# A minibinder against the helix and strand surface of PduA

The binder covers a surface of the bacterial microcompartment shell protein PduA where a helix lies beside a strand. Nonpolar side chains occupy the space between the two, and charged ones line the margins. The binder has 85 residues and meets this surface with its second and third helices.

Target sequence: MQQEALGMVETKGLTAAIEAADAMVKSANVMLVGYEKIGSGLVTVIVRGDVGAVKAATDAGAAAARNVGEVKAVHVIPRPHTDVEKILPKGISQ

Starting binder sequence: DNYKEEFMKLFEEEAGKEPPNASRFVRMLIEPAADLLEGKLDVDEEETRRIYKSLKKHIKRYAKEAPSFKPMLELLLKRLDEKMQ

Backbone model:
Amino acid sequence: MQQEALGMVETKGLTAAIEAADAMVKSANVMLVGYEKIGSGLVTVIVRGDVGAVKAATDAGAAAARNVGEVKAVHVIPRPHTDVEKILPKGISQ
Amino acid sequence: DNYKEEFMKLFEEEAGKEPPNASRFVRMLIEPAADLLEGKLDVDEEETRRIYKSLKKHIKRYAKEAPSFKPMLELLLKRLDEKMQ
Repeated sequence: MQQEALGMVETKGLTAAIEAADAMVKSANVMLVGYEKIGSGLVTVIVRGDVGAVKAATDAGAAAARNVGEVKAVHVIPRPHTDVEKILPKGISQ
Repeated sequence: DNYKEEFMKLFEEEAGKEPPNASRFVRMLIEPAADLLEGKLDVDEEETRRIYKSLKKHIKRYAKEAPSFKPMLELLLKRLDEKMQ
């Protein structure tokens, strides 16, 4: 089975990340994986889905985040390596 | 104070009753809200207030959009409002 694409919007701070996550899941058929606080005030929101949907979601998420804060990066990984699954936030576990 | 555990338990009582992305978004709000309540955000007061306002906005909206979570979200907002007085 082919791995789904990953989309990531990295923001400065939680406020922009929350806006990005909301817009990403409302604008395209993607699944919210969660977020990762990566240090220095940076937060990355991660979604999965078909590559076209992921590209649309990250575009919408970045636009929404820019209305309230700074977007540091946007990444789309169309076919992530299976080892990438080990570093994704689980969202459920503590 | 273990707000994260408290609200995660309340969230899980309603798990499966709303669309998956609404549930995942609500779950995602719990950690920063609990960190704020527990004094663990590691940001200054001005940024804490920005995060509070953002949380409040989304909590109010999702109490309407995902009504199964409304009692838990209203309690979370009440705790946040009390903390930020």

All structures and effects on binding described here are computed predictions, plausible but not measured. Each mutant is compared with its parent, the best design up to that point, and its changes are carried forward only where stated.

## Contacts along the target helix

The first mutant changes binder Asp35 to Glu and Ser54 to Thr. In the parent, Asp35 forms a salt bridge with target Lys37, and Ser54 rests against target Thr15. The mutant's predicted binding outperforms the parent's. Glu35 keeps the salt bridge, while Thr54 also reaches target Ile18. Threonine's extra methyl group may improve the nonpolar fit, although the two effects cannot be separated. Both changes are carried forward.

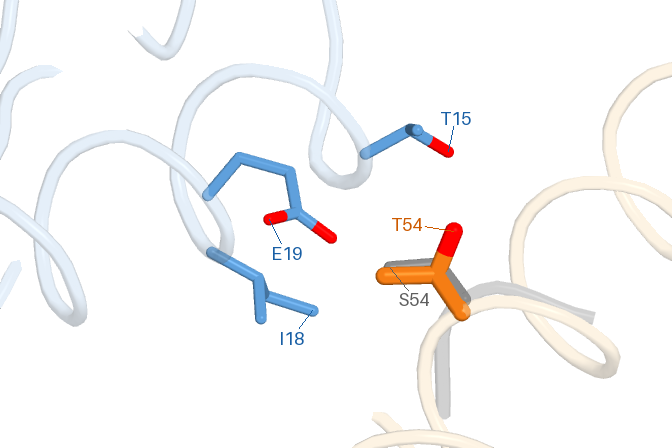
Binder Ser54 to Thr, with the old side chain in gray, the new one in orange, and target Thr15, Ile18 and Glu19 in blue. Only one of the repeated predictions is pictured each time, with dashes for its possible hydrogen bonds; the discussion ignores those that don't recur across predictions.

Binder Leu29, which lies against target Ile18, is changed to Ala. This mutant is predicted to bind less strongly. Ala29 makes no stable contact, and binder Asn21 loses its hydrogen bonds to the backbone of target Val30 and Leu32. Leucine's bulk probably helps seat the second helix.

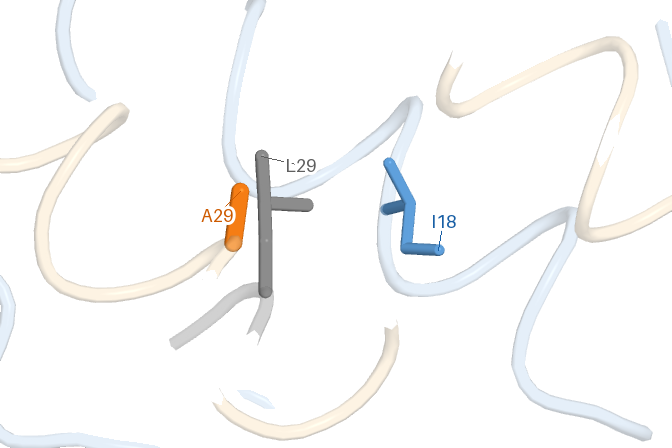
Binder Leu29 to Ala, with target Ile18.

Binder Asn21 to Ile is combined with His58 to Lys. Besides its backbone bonds, Asn21 touches target Val25; His58 contacts target Ile18 and Asp22 and hydrogen-bonds to Glu19. Together the changes decrease the computed affinity. Lys58 forms salt bridges with target Glu19 and Asp22, whereas Ile21 retains only the Val25 contact. The backbone bonds, which an isoleucine side chain cannot make, may be worth more than the added charge pairs, but neither change is tested alone.

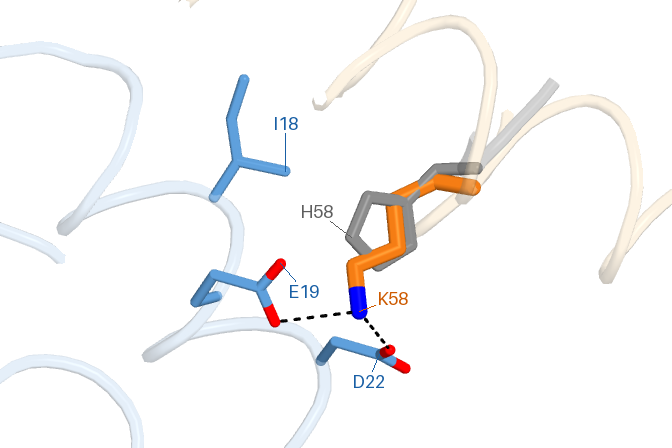
Binder His58 to Lys, with target Ile18, Glu19 and Asp22.

## The hollow between helix and strand

Binder Phe25, which sits among target Ile18, Ala21, Asp22 and Leu32, is changed to Trp. In the model, this appears to leave the binder far worse at binding. Trp25 touches the same residues, so the contacts do not explain the loss. The larger ring may simply fit the space poorly.

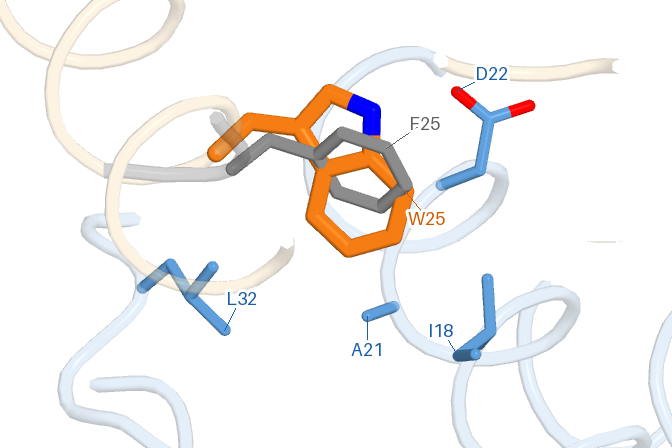
Binder Phe25 to Trp, with target Ile18, Ala21, Asp22 and Leu32.

The same Phe25 is next changed to His. The mutant's modelled binding underperforms the parent's. His25 keeps contact with target Asp22 but loses Ile18, Ala21 and Leu32. A smaller, more polar ring apparently cannot fill this largely nonpolar hollow, which seems to select for both size and chemistry.

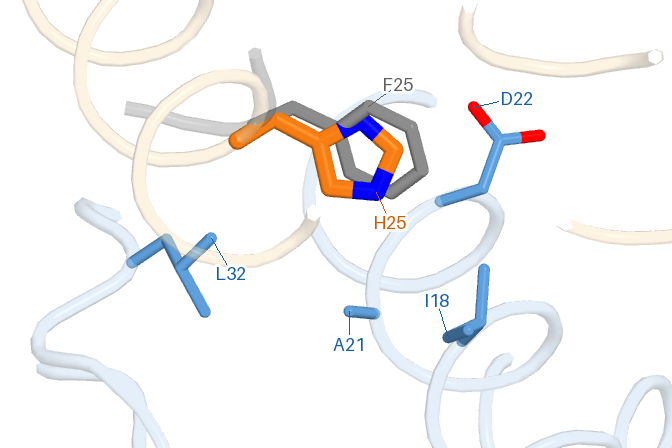
Binder Phe25 to His, with target Ile18, Ala21, Asp22 and Leu32.

## The polar margins

Binder Arg49, on the third helix and without a stable target contact, is changed to Gln. The mutant is expected to bind about as strongly as the parent. Gln49 also stays clear of the target, which probably explains why removing the charge matters little.

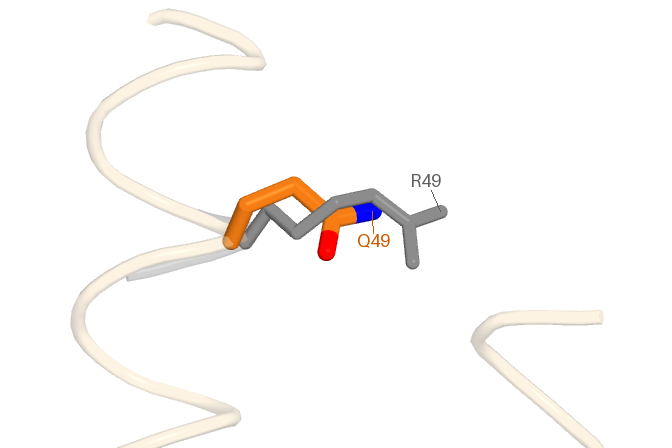
Binder Arg49 to Gln, with no target residue near enough to draw.

Binder Glu35 to Ile is paired with Lys57 to Arg. The old residues form salt bridges with target Lys37 and Glu19, respectively. These changes decrease the predicted affinity. Arg57 preserves its bridge, but Ile35 only grazes Lys37, and binder Pro32 loses contact with target Tyr35. The missing charge pair is a likely cause, though an effect of Arg57 cannot be excluded.

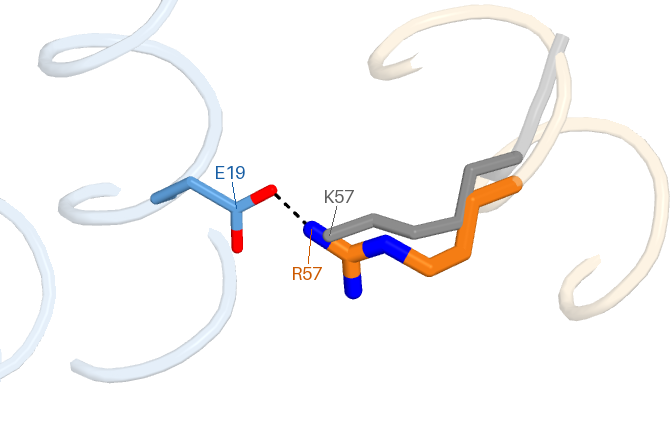
Binder Lys57 to Arg, with target Glu19.

Binder Arg50, which only brushes target Thr15, is changed to Met. In the model, the binder appears no better or worse at binding. Met50 is just as marginal, so its nonpolar side chain presumably buries little target surface.

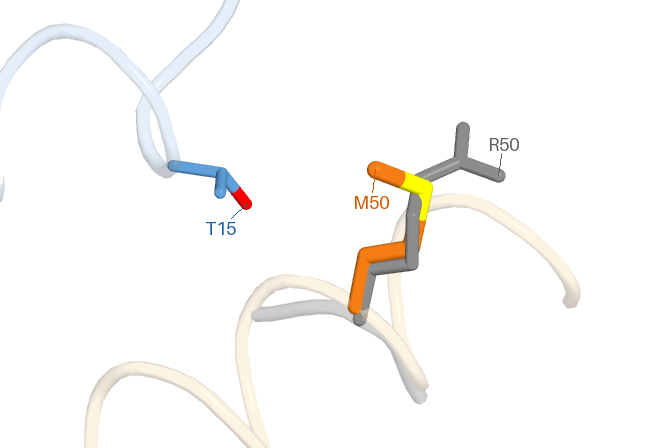
Binder Arg50 to Met, with target Thr15.

Binder Ile51 to Gln accompanies Arg61 to Tyr. Ile51 contacts target Leu14, while Arg61 pairs with target Asp22 but lies near the like charge of Lys26. Predicted binding parallels that of the parent. Gln51 skims target Leu14 and Thr15, Tyr61 leans on Lys26, and binder Glu31 and Glu47 gain hydrogen bonds to target Tyr35 and Thr15, respectively. These gains and the relief of repulsion may offset the lost salt bridge and packing.

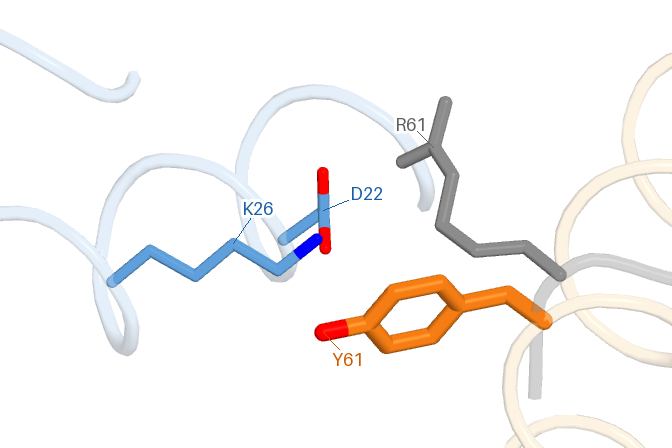
Binder Arg61 to Tyr, with target Asp22 and Lys26.

## The second helix and the target's C-terminal loop

Binder Arg27, which touches target Gly91 and Ile92 and hydrogen-bonds to the Gly91 backbone, is changed to Gln. The mutant is predicted to bind about as strongly. Gln27 has no lasting target contact, suggesting that the hold on this loop contributes little.

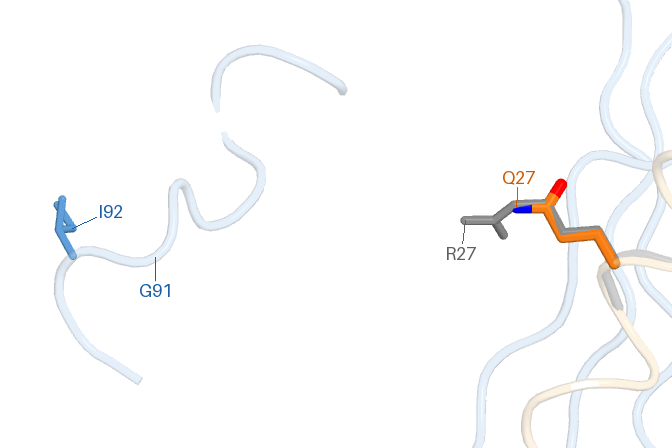
Binder Arg27 to Gln, with target Gly91 and Ile92.

Binder Leu29 to Phe is combined with Glu35 to Asp, replacing residues that meet target Ile18 and Lys37, respectively. The changes greatly decrease the computed affinity. Asp35 keeps the salt bridge, but Phe29 scarcely reaches Ile18 despite its size. The rigid ring may not fit where leucine does, and the shorter acid may add to the loss.

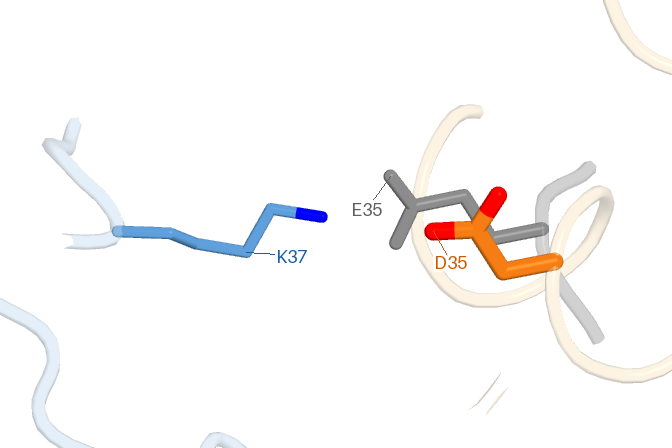
Binder Glu35 to Asp, with target Lys37.

Binder Arg27, the partner of target Gly91 and Ile92, is now changed to Asn. Modelled binding appears neither better nor worse. Asn27 touches Ile92 but lacks the backbone hydrogen bond, which again seems dispensable.

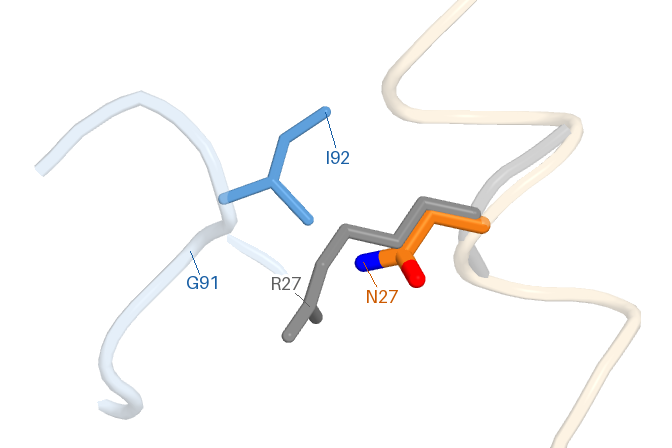
Binder Arg27 to Asn, with target Gly91 and Ile92.

Binder Arg27 to Leu is paired with His58 to Asn. Arg27 meets the target loop, and His58 lies across target Ile18, Glu19 and Asp22. The mutant's predicted binding is on a par with the parent's. Leu27 touches target Ile92, and Asn58 keeps only the hydrogen bond to Glu19. Histidine's packing may therefore be inessential, at least in this combination.

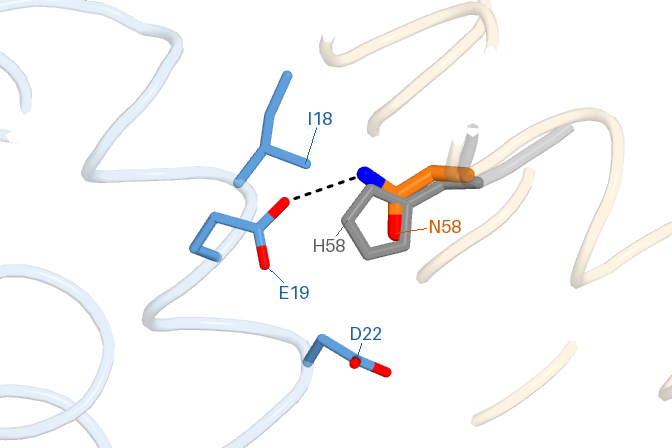
Binder His58 to Asn, with target Ile18, Glu19 and Asp22.

Binder Lys9 to Glu accompanies Arg27 to Lys. Lys9, on the first helix, has no stable target contact, whereas Arg27 reaches target Gly91 and Ile92. The mutant is expected to bind about as strongly as the parent. Neither new residue engages the target, consistent with both positions being peripheral.

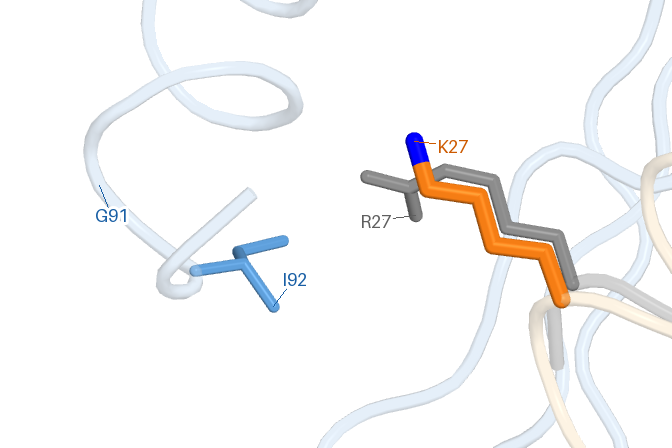
Binder Arg27 to Lys, with target Gly91 and Ile92.

## Around target Leu14 and Tyr35

Binder Ile51, which rests on target Leu14, is changed to Tyr. The change decreases the predicted affinity. Tyr51 contacts target Leu14 and Thr15, and binder Glu31 gains a hydrogen bond to target Tyr35. However, binder Met28 loses target Leu32, and binder Pro32 loses Tyr35. The bulky ring may shift the neighboring second helix enough to outweigh the gains.

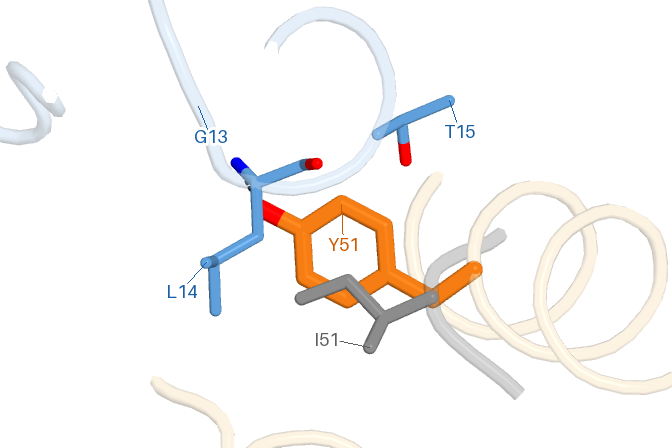
Binder Ile51 to Tyr, with target Gly13, Leu14 and Thr15.

Binder Pro32, which contacts target Leu14 and Tyr35, is changed to Asn. In the model, this appears to leave the binder far better at binding, and the mutant becomes the parent. Asn32 still touches Leu14 and hydrogen-bonds to target Tyr35 and Lys37. Binder Glu31 also bonds to Tyr35, and binder Met28 reaches target Ala17, although it and binder Phe25 lose target Leu32. The amide probably satisfies polar groups that proline cannot, and removing a proline may also relieve strain in the helix.

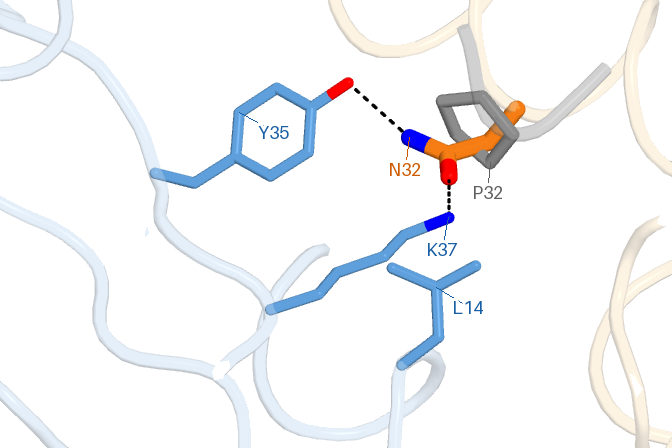
Binder Pro32 to Asn, with target Leu14, Tyr35 and Lys37.

Binder Arg27 to Asn is combined with Met28 to Val. In this parent, Arg27 bonds to target Gly91, and Met28 spans target Ala17, Ile18 and Tyr35. The mutant's predicted binding underperforms the parent's. Asn27 makes no stable contact, Val28 reaches only Tyr35, and binder Asn32 loses target Leu14 and Lys37. Because Asn27 alone is neutral in the earlier parent, the likelier cause is valine, which is short and branched and less suited to helices.

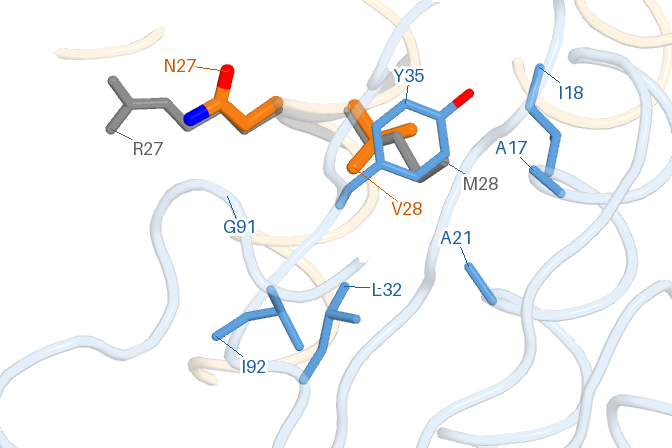
Binder Met28 to Val and Arg27 to Asn, with target Ala17, Ile18, Ala21, Leu32, Tyr35, Gly91 and Ile92.

Binder Glu5, a first-helix residue with no stable target contact, is changed to Lys. The mutant is predicted to bind about as strongly. Lys5 also finds no partner, so the reversed charge is probably too distant to matter.

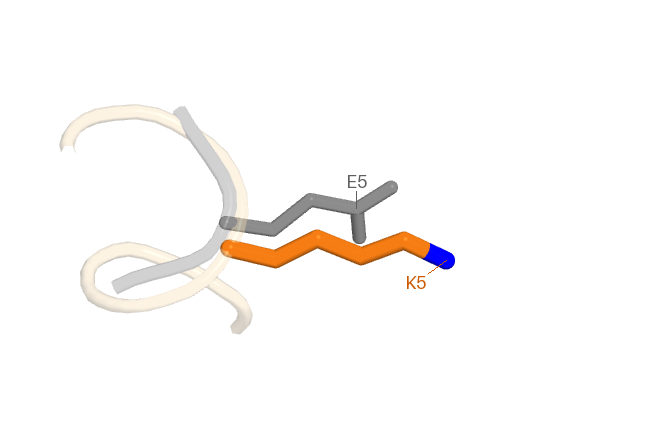
Binder Glu5 to Lys, with no target residue near enough to draw.

Binder Asn32, which touches target Leu14 and bonds to Tyr35 and Lys37, is changed to Tyr. The change sharply decreases the computed affinity. Tyr32 lies against target Leu14, Ile18 and Tyr35, but the hydrogen bonds disappear. As the comparison with proline also suggests, packing alone seems a poor substitute for a compact polar group here.

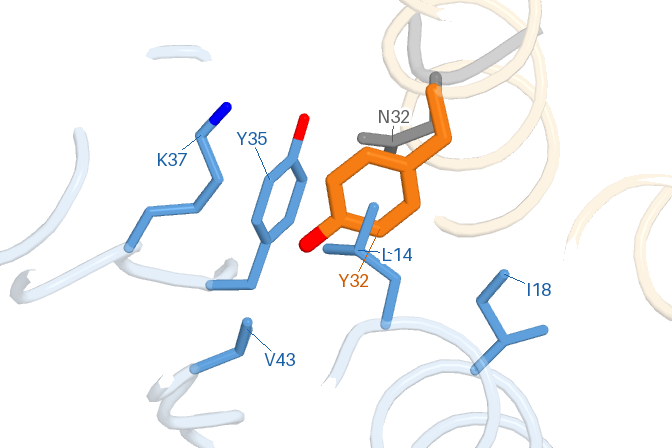
Binder Asn32 to Tyr, with target Leu14, Ile18, Tyr35, Lys37 and Val43.

## The interface as a whole

The best design carries Pro32 to Asn, Asp35 to Glu and Ser54 to Thr. It is predicted to bind far better than the starting design, and its interface is modelled with confidence.

Final binder sequence: DNYKEEFMKLFEEEAGKEPPNASRFVRMLIENAAELLEGKLDVDEEETRRIYKTLKKHIKRYAKEAPSFKPMLELLLKRLDEKMQ

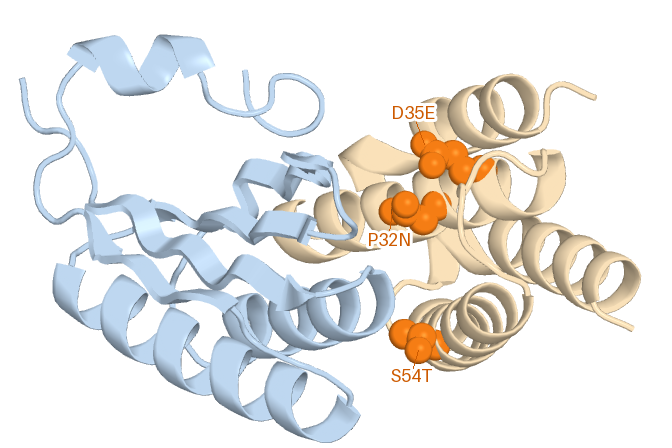
The final complex, with the target in pale blue, the binder in pale orange, and the side chains that differ from the start as orange spheres.

The predictions favor a closely fitted nonpolar center around target Ile18, supplied by phenylalanine at binder position 25, leucine at 29 and probably a long, flexible methionine at 28. Beside it, they strongly favor asparagine at 32, bonding to target Tyr35 and Lys37. Evidence from paired changes also supports glutamate at 35 opposite target Lys37, threonine at 54 against target Thr15 and Ile18, and asparagine at 21 bonding to the target backbone. Binder Lys57, Arg61 and Glu65 complement target Glu19, Asp22 and Lys26, respectively, although none is tested alone and Arg61 appears replaceable.

Predicted binding is largely indifferent to the changes tried at binder positions 5, 9, 27, 49 and 50. The predictions disfavor introducing larger aromatic rings at 25, 32, 51 and probably 29, shrinking the central nonpolar side chains, and giving up the polar bonds at 32 and probably at 21 and 35.